Researcher: The target is a catechol 2,3-dioxygenase-like lactoylglutathione lyase family enzyme from bacteria: MNFKFHHMNLCTDNLPRLTQFYKTLFELGTINDKEHTVVSGVRQDRAYTGAVDFLTDGAIEFHWAERDLETGFKMKQFVNPMGHGHFCFRTDDIKGFMRKCDQLGIRYSDYGCWAIPGWHQVFLHDPDGHVIEVHQPGVF

The starting binder is a nanobody, numbered sequentially along its chain: QLQLVESGGGLVQAGGSLRLSCTASGSTDAMGWFRQGPGKEREFVAVIIIWIREIYYVDSVKGRFTISRDNAKNTLYLQMNSLKSEDTAVYYCAAVPPIIQDFTYWGKGTRVTVSS

Co-folded model of the target and the binder:
Amino acid sequence: MNFKFHHMNLCTDNLPRLTQFYKTLFELGTINDKEHTVVSGVRQDRAYTGAVDFLTDGAIEFHWAERDLETGFKMKQFVNPMGHGHFCFRTDDIKGFMRKCDQLGIRYSDYGCWAIPGWHQVFLHDPDGHVIEVHQPGVF
Amino acid sequence: QLQLVESGGGLVQAGGSLRLSCTASGSTDAMGWFRQGPGKEREFVAVIIIWIREIYYVDSVKGRFTISRDNAKNTLYLQMNSLKSEDTAVYYCAAVPPIIQDFTYWGKGTRVTVSS
Repeated sequence: MNFKFHHMNLCTDNLPRLTQFYKTLFELGTINDKEHTVVSGVRQDRAYTGAVDFLTDGAIEFHWAERDLETGFKMKQFVNPMGHGHFCFRTDDIKGFMRKCDQLGIRYSDYGCWAIPGWHQVFLHDPDGHVIEVHQPGVF
Repeated sequence: QLQLVESGGGLVQAGGSLRLSCTASGSTDAMGWFRQGPGKEREFVAVIIIWIREIYYVDSVKGRFTISRDNAKNTLYLQMNSLKSEDTAVYYCAAVPPIIQDFTYWGKGTRVTVSS
């Protein structure tokens, strides 16, 4: 079971301002074809429809997202990944990760393939309440 | 109403090659190929997440199959090389529409038969 840091997510009430700040100061590139990509949660079990900008320095992805304090509540999950932000580890074995959490008594919110097709996403709090994403890509 | 039209299936000798094509009638966030062999459940073969440019393959086809897309033609390809008898299946094109993050649109399928 392997883990690799994948992305940093920050949430904001002013996405254009945040994106422009990082692009100007750090010259980050854009991963997608649009300045803002709406991550649609229109289907009945997704609750987030805010815009997300996907940026990169060539090594790390940065996901700047519109804040939604209610995403976790709407998903009926105790962890909300779209309130204050989170950072993500990518794994090759998300089910093994969940079993390890169960064995260690670590609670998590299993969002399934939620934001991106094929990303089985799990969210948890660290001991200080920071939100961590762990996902396995390519789950089809 | 998104429509997907596959082509390129057929009969090929083991070790041979085929290229499958799939044209989508509208915008998609992801496209992919799935296959169902005789008496088997449908399995994922290859998927591209178009807007973040991520590509995934099932392990059994890595190094032999290549997924690609022509954005101008809205057409998905699967180049299948070094074909084996276990690759015999109906291959389905599938798509994730921009609003729904699941593979909800499917083509009718194209048959690939790999003979010994």

Modeller: All structures and binding effects here are computed, not measured.

Researcher: Binder Y56 hydrogen-bonds to target W119 and rests against P137, G138 and F140. Does binding rise after Y56H?

Modeller: No, predicted binding falls sharply, and the variant has no reliable placement on the target. Histidine's smaller ring probably cannot supply both tyrosine's packing and the reach of its hydroxyl.

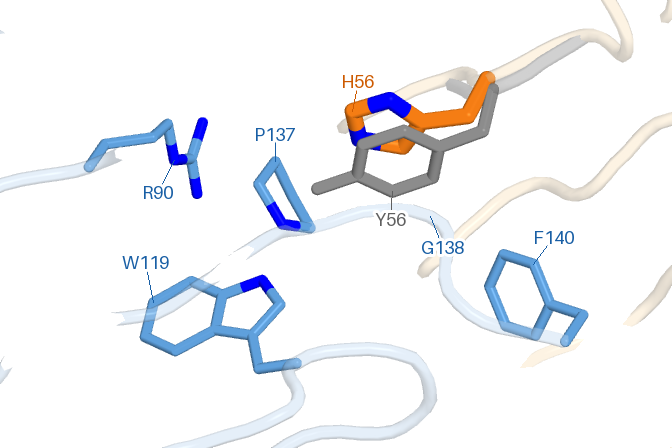
Y56H overlaid on the earlier pose, with the old side chain gray, the new one orange, and target W119, P137, G138 and F140 blue. Only one of the repeated predictions is pictured each time, with dashes for its possible hydrogen bonds; the text follows the consensus of the predictions, so the two can differ.

Researcher: Binder E54 forms a salt bridge with target R90 and a hydrogen bond to W119, but lies near the like-charged E61. Characterise the effect of E54H.

Modeller: Unfavourable: modelled binding suffers badly, leaving the pose uncertain. Losing the salt bridge likely costs more than easing the repulsion returns.

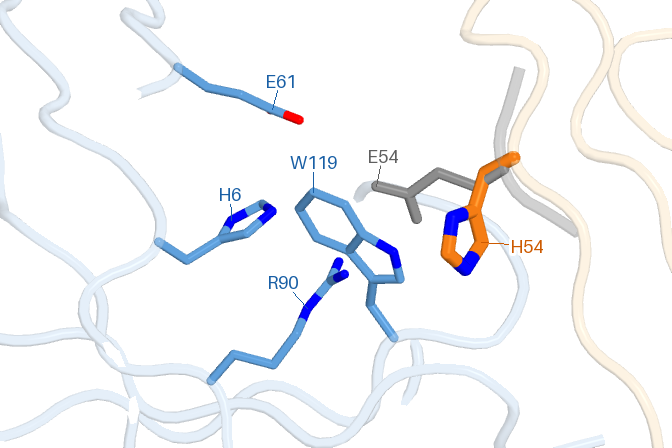
E54H overlaid on the earlier pose, near target E61, R90 and W119.

Researcher: Binder V47 sits against target F140. Rate V47I: helps, hurts, or neutral?

Modeller: It hurts greatly in the prediction, and no dependable complex emerges. Isoleucine adds just one carbon, which suggests a tight fit beside that ring.

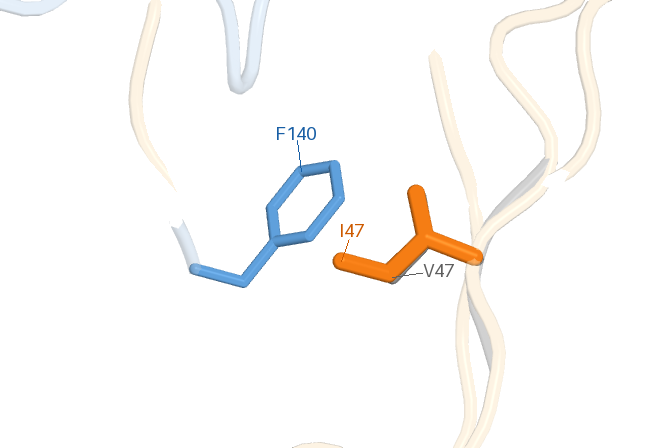
V47I overlaid on the earlier pose, beside target F140.

Researcher: Give me a call on V47N, at that same contact with target F140: keep, cut, or indifferent?

Modeller: Cut; predicted binding is far worse, with no trustworthy pose. A polar amide is probably a poor substitute for valine against a hydrophobic ring.

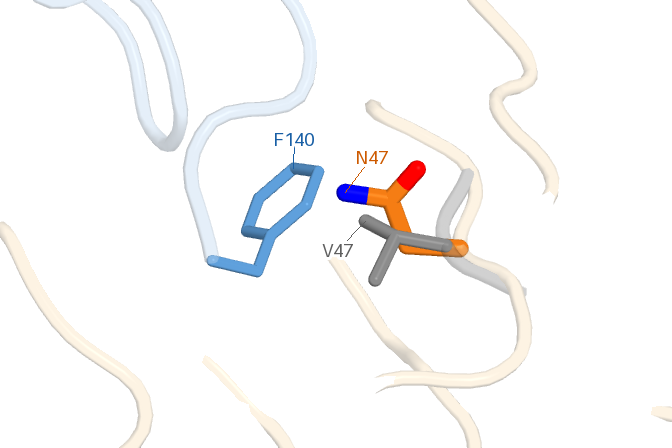
V47N overlaid on the earlier pose, beside target F140.

Researcher: Binder I49 touches target P117 and F140. If I introduce I49L, does binding go down?

Modeller: Yes, it is predicted to drop steeply, and the contacts cannot be assigned. Leucine is the same size but branches differently, so shape seems to matter here.

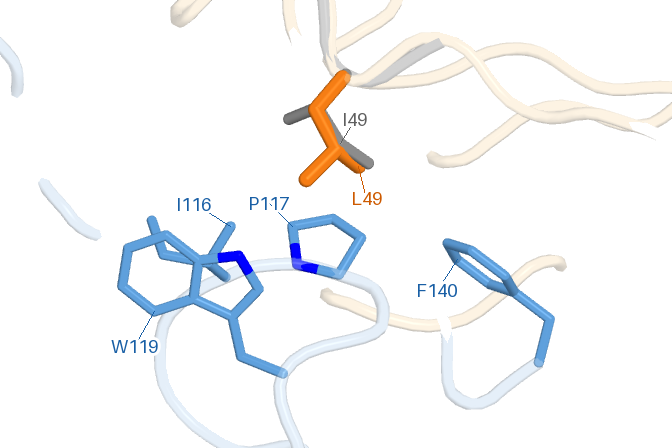
I49L overlaid on the earlier pose, near target P117 and F140.

Researcher: Binder W51 lies against target T37, F54 and I116. Does binding rise after W51L?

Modeller: No, computed binding stays about flat, so the change is not kept. L51 makes a backbone hydrogen bond to target N32. Binder I52 picks up target F54 and I116, and binder R53 hydrogen-bonds to the backbone of target I31, perhaps offsetting the lost ring.

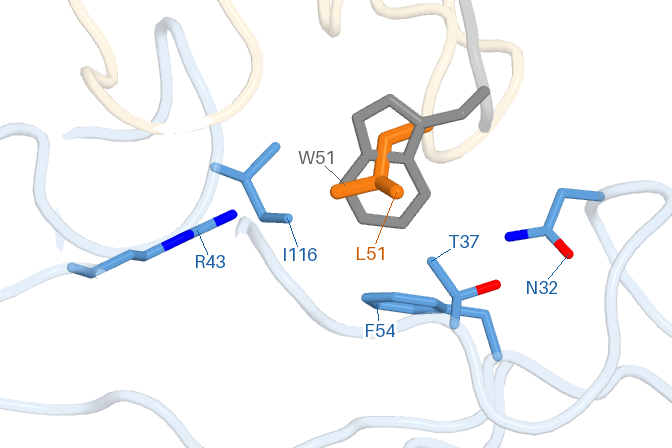
W51L with target N32, T37, F54 and I116.

Researcher: Binder D102 forms a salt bridge with target R46. How would you characterise D102Y?

Modeller: Unfavourable: predicted binding suffers heavily, with no credible placement. The lost charge, tyrosine's bulk or both could be responsible.

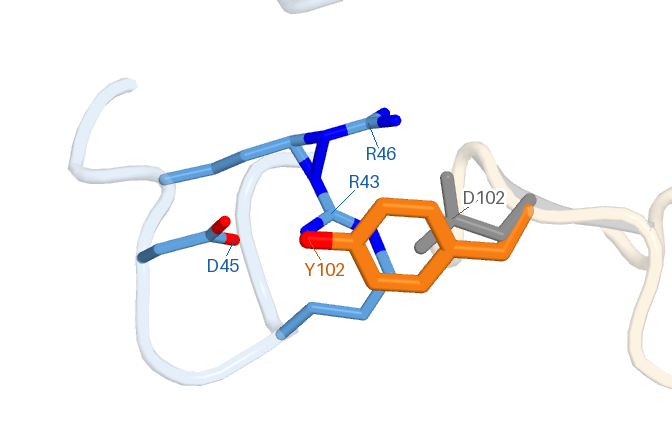
D102Y overlaid on the earlier pose, near target R43, D45 and R46.

Researcher: Binder I99 contacts target V42. Does I99G help, hurt, or make no difference?

Modeller: It helps predicted binding, and this variant becomes the running best. G99 only grazes target V39, S40 and R43. Binder W51 gains target H36 and binder I52 gains target F54, while binder V96 loses target P117. Glycine may let the binder's loop settle more comfortably.

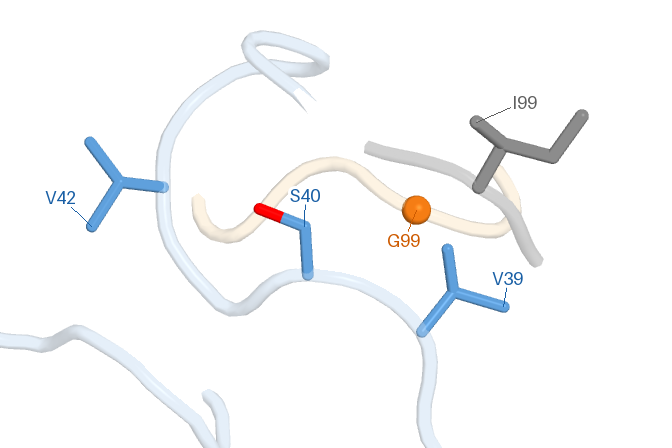
I99G with target V39, S40 and V42.

Researcher: With I99G carried forward, what is your call on V47M, replacing the valine against target F140?

Modeller: Cut; modelled binding worsens greatly and the pose is unresolved. As isoleucine and asparagine also fare badly, this spot appears to need something both compact and nonpolar.

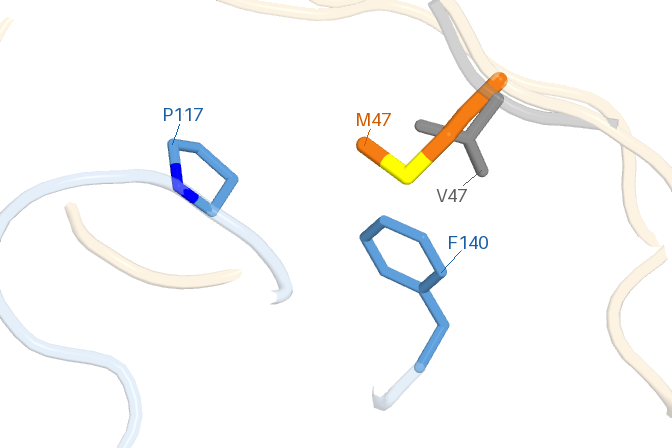
V47M overlaid on the earlier pose, near target P117 and F140.

Researcher: Binder F103 also meets target F140. If I introduce F103I, does binding go down?

Modeller: Yes, the computed drop is large, with no convincing bound arrangement. Isoleucine remains hydrophobic but probably cannot reproduce the contact between two aromatic rings.

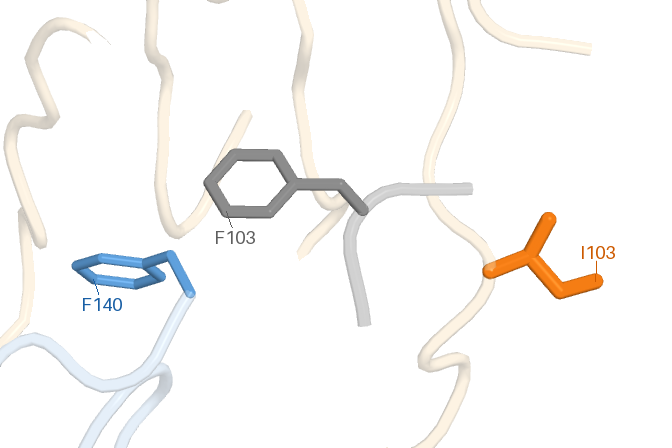
F103I overlaid on the earlier pose, beside target F140.

Researcher: In the running best, binder D102 makes its salt bridge with target R43. Does binding rise after D102Q?

Modeller: No, it is predicted to stay about level, and aspartate remains. Q102 has no lasting target contact. The bridge therefore looks dispensable here, hinting that tyrosine's problem is bulk, although that variant has a different background.

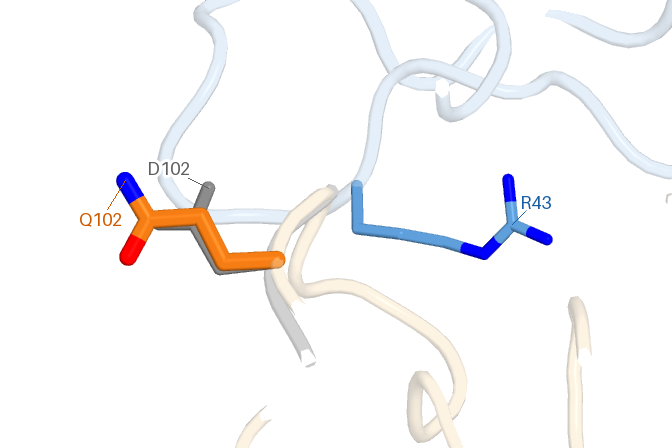
D102Q with target R43.

Researcher: Binder I100 has no consistent target contact in the running best. Characterise the effect of I100G.

Modeller: Neutral: expected binding is essentially unaltered, so the change is left out. G100 brushes target P117, and binder I49 and V96 gain target I116 and P117 respectively. Binder W51 and I52 lose their recently gained contacts, and binder Y56 its hydrogen bond. These shifts may cancel.

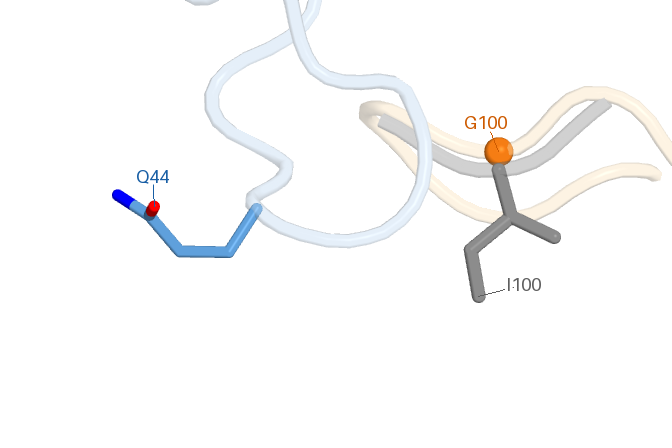
I100G with target Q44.

Researcher: Rate E54V, which replaces the binder glutamate that pairs with target R90 and W119 near E61.

Modeller: It hurts predicted binding severely, and no pose is dependable. Neither valine nor histidine substitutes, which suggests the carboxylate matters despite the nearby negative charge.

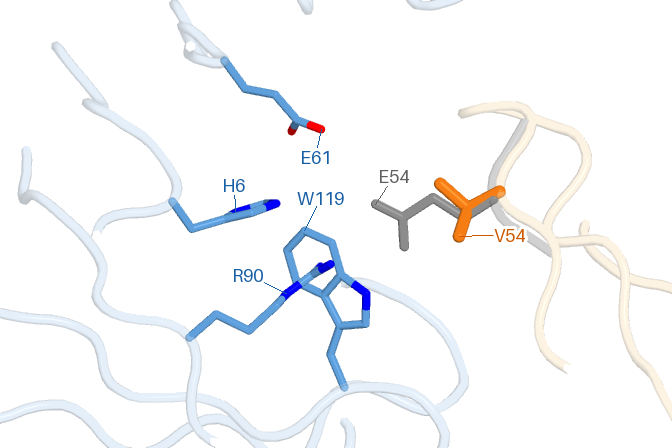
E54V overlaid on the earlier pose, near target E61, R90 and W119.

Researcher: Binder Q101 leans on target W114. Keep, cut, or indifferent for Q101N?

Modeller: Indifferent; modelled binding is about flat, and the running best stands. N101 hydrogen-bonds to the backbone of target W114 and A115 and touches I116 and P117. Binder V96 regains target P117, but binder D102 loses its salt bridge. The new hydrogen bonds may only repay the cost of shedding water.

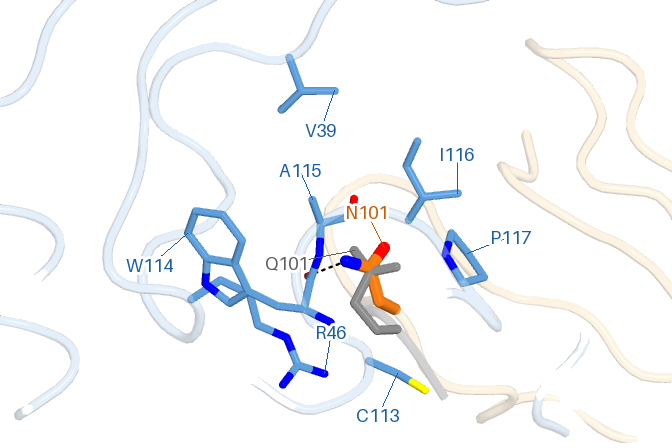
Q101N with target W114, A115, I116 and P117.

Researcher: If I instead introduce Q101V at that contact with target W114, does binding go down?

Modeller: No, predicted binding goes up, and Q101V joins I99G in the running best. V101 nestles against target A115, I116 and P117. Binder F34 gains target F140 and binder I49 gains target I116, while binder W51 loses target H36. A compact hydrophobic side chain likely suits this nonpolar target loop.

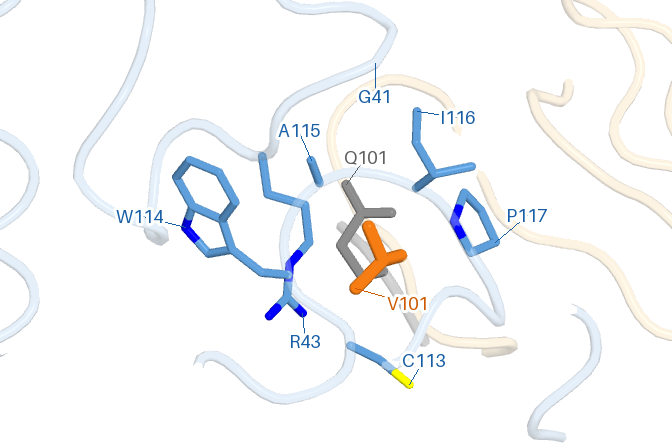
Q101V with target W114, A115, I116 and P117.

Researcher: Binder W51 now touches target F54 and I116. Does binding rise after W51S?

Modeller: No, computed binding is much the same, so serine is not adopted. S51 makes a backbone hydrogen bond to target N32, and binder I49 trades target I116 for F140. Again, the large ring seems unnecessary.

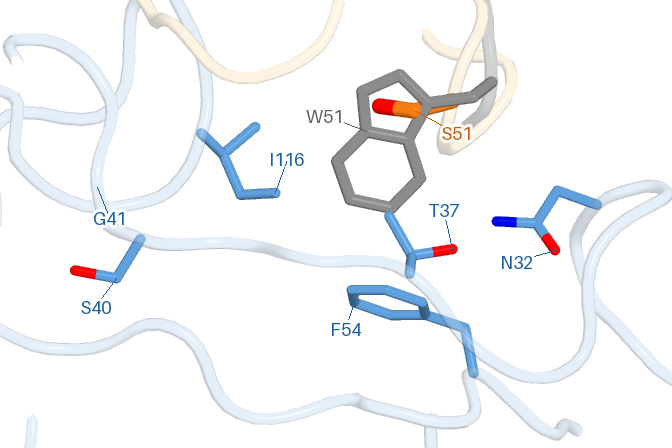
W51S with target N32, F54 and I116.

Researcher: Characterise W51I, replacing that same tryptophan against target F54 and I116.

Modeller: Favourable: predicted binding improves, making this the running best. I51 only skims target I31, N32, F54 and I116. Binder R53 gains target I31, binder I49 trades target I116 for F140, and binder Y56 loses its hydrogen bond to target W119. These contacts do not clearly explain why isoleucine helps when leucine and serine are neutral.

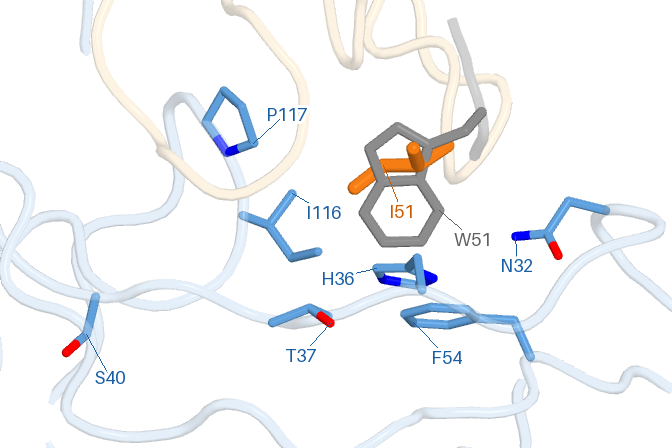
W51I with target N32, F54 and I116.

Researcher: Binder V96 rests on target P117 in this design. If I introduce V96Y, does binding go down?

Modeller: Yes, it drops sharply in the prediction, with no reliable pose. Tyrosine is probably too large for the space beside the proline.

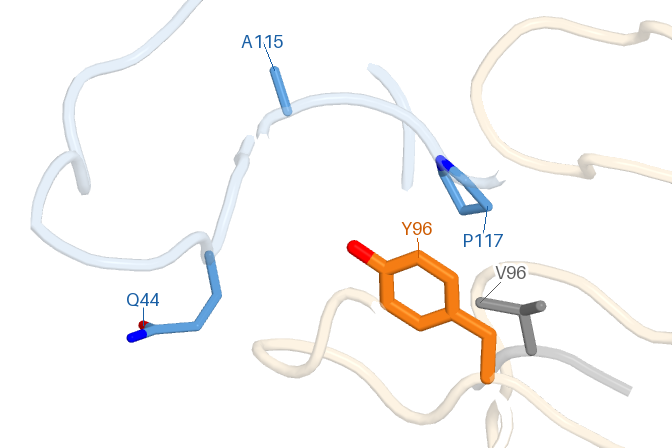
V96Y overlaid on the earlier pose, near target Q44, A115 and P117.

Researcher: Which design is best overall?

Modeller: The one carrying W51I, I99G and Q101V. Its predicted binding is far better than the starting design's, with moderate confidence in the interface. Its sequence is: QLQLVESGGGLVQAGGSLRLSCTASGSTDAMGWFRQGPGKEREFVAVIIIIIREIYYVDSVKGRFTISRDNAKNTLYLQMNSLKSEDTAVYYCAAVPPGIVDFTYWGKGTRVTVSS

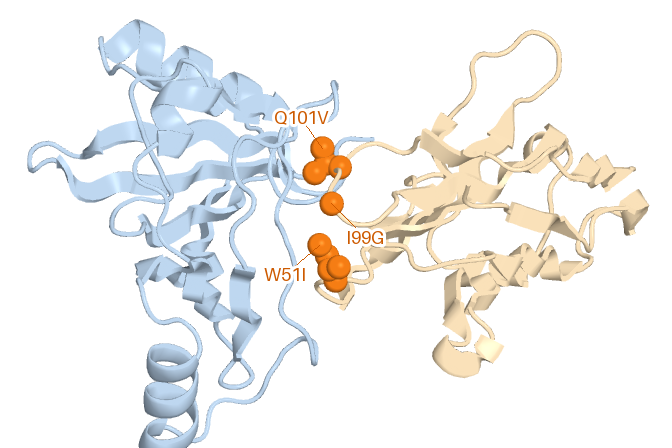
The final complex, with the target pale blue, the binder pale orange, and the W51I, I99G and Q101V side chains as orange spheres.

Researcher: What does this target want from a binder?

Modeller: The predictions favor closely fitted hydrophobic contacts around the target's loops. Binder F44, V47, I49, Y56 and F103 surround target F140, with valine preferred at 47, isoleucine at 49 and the existing aromatic rings at 56 and 103. Compact binder V96 meets target P117, and binder V101 lies along target C113 to P117. Binder I52 covers target F54, I116 and W119, though no variant tests it, and binder E54 supplies a negative charge for target R90.

They also favor glycine at binder 99 and isoleucine at 51, despite their light contact, while 100 tolerates glycine and 102 glutamine. They argue against tyrosine at 96 or 102, removing the acid at 54, and even conservative changes around target F140.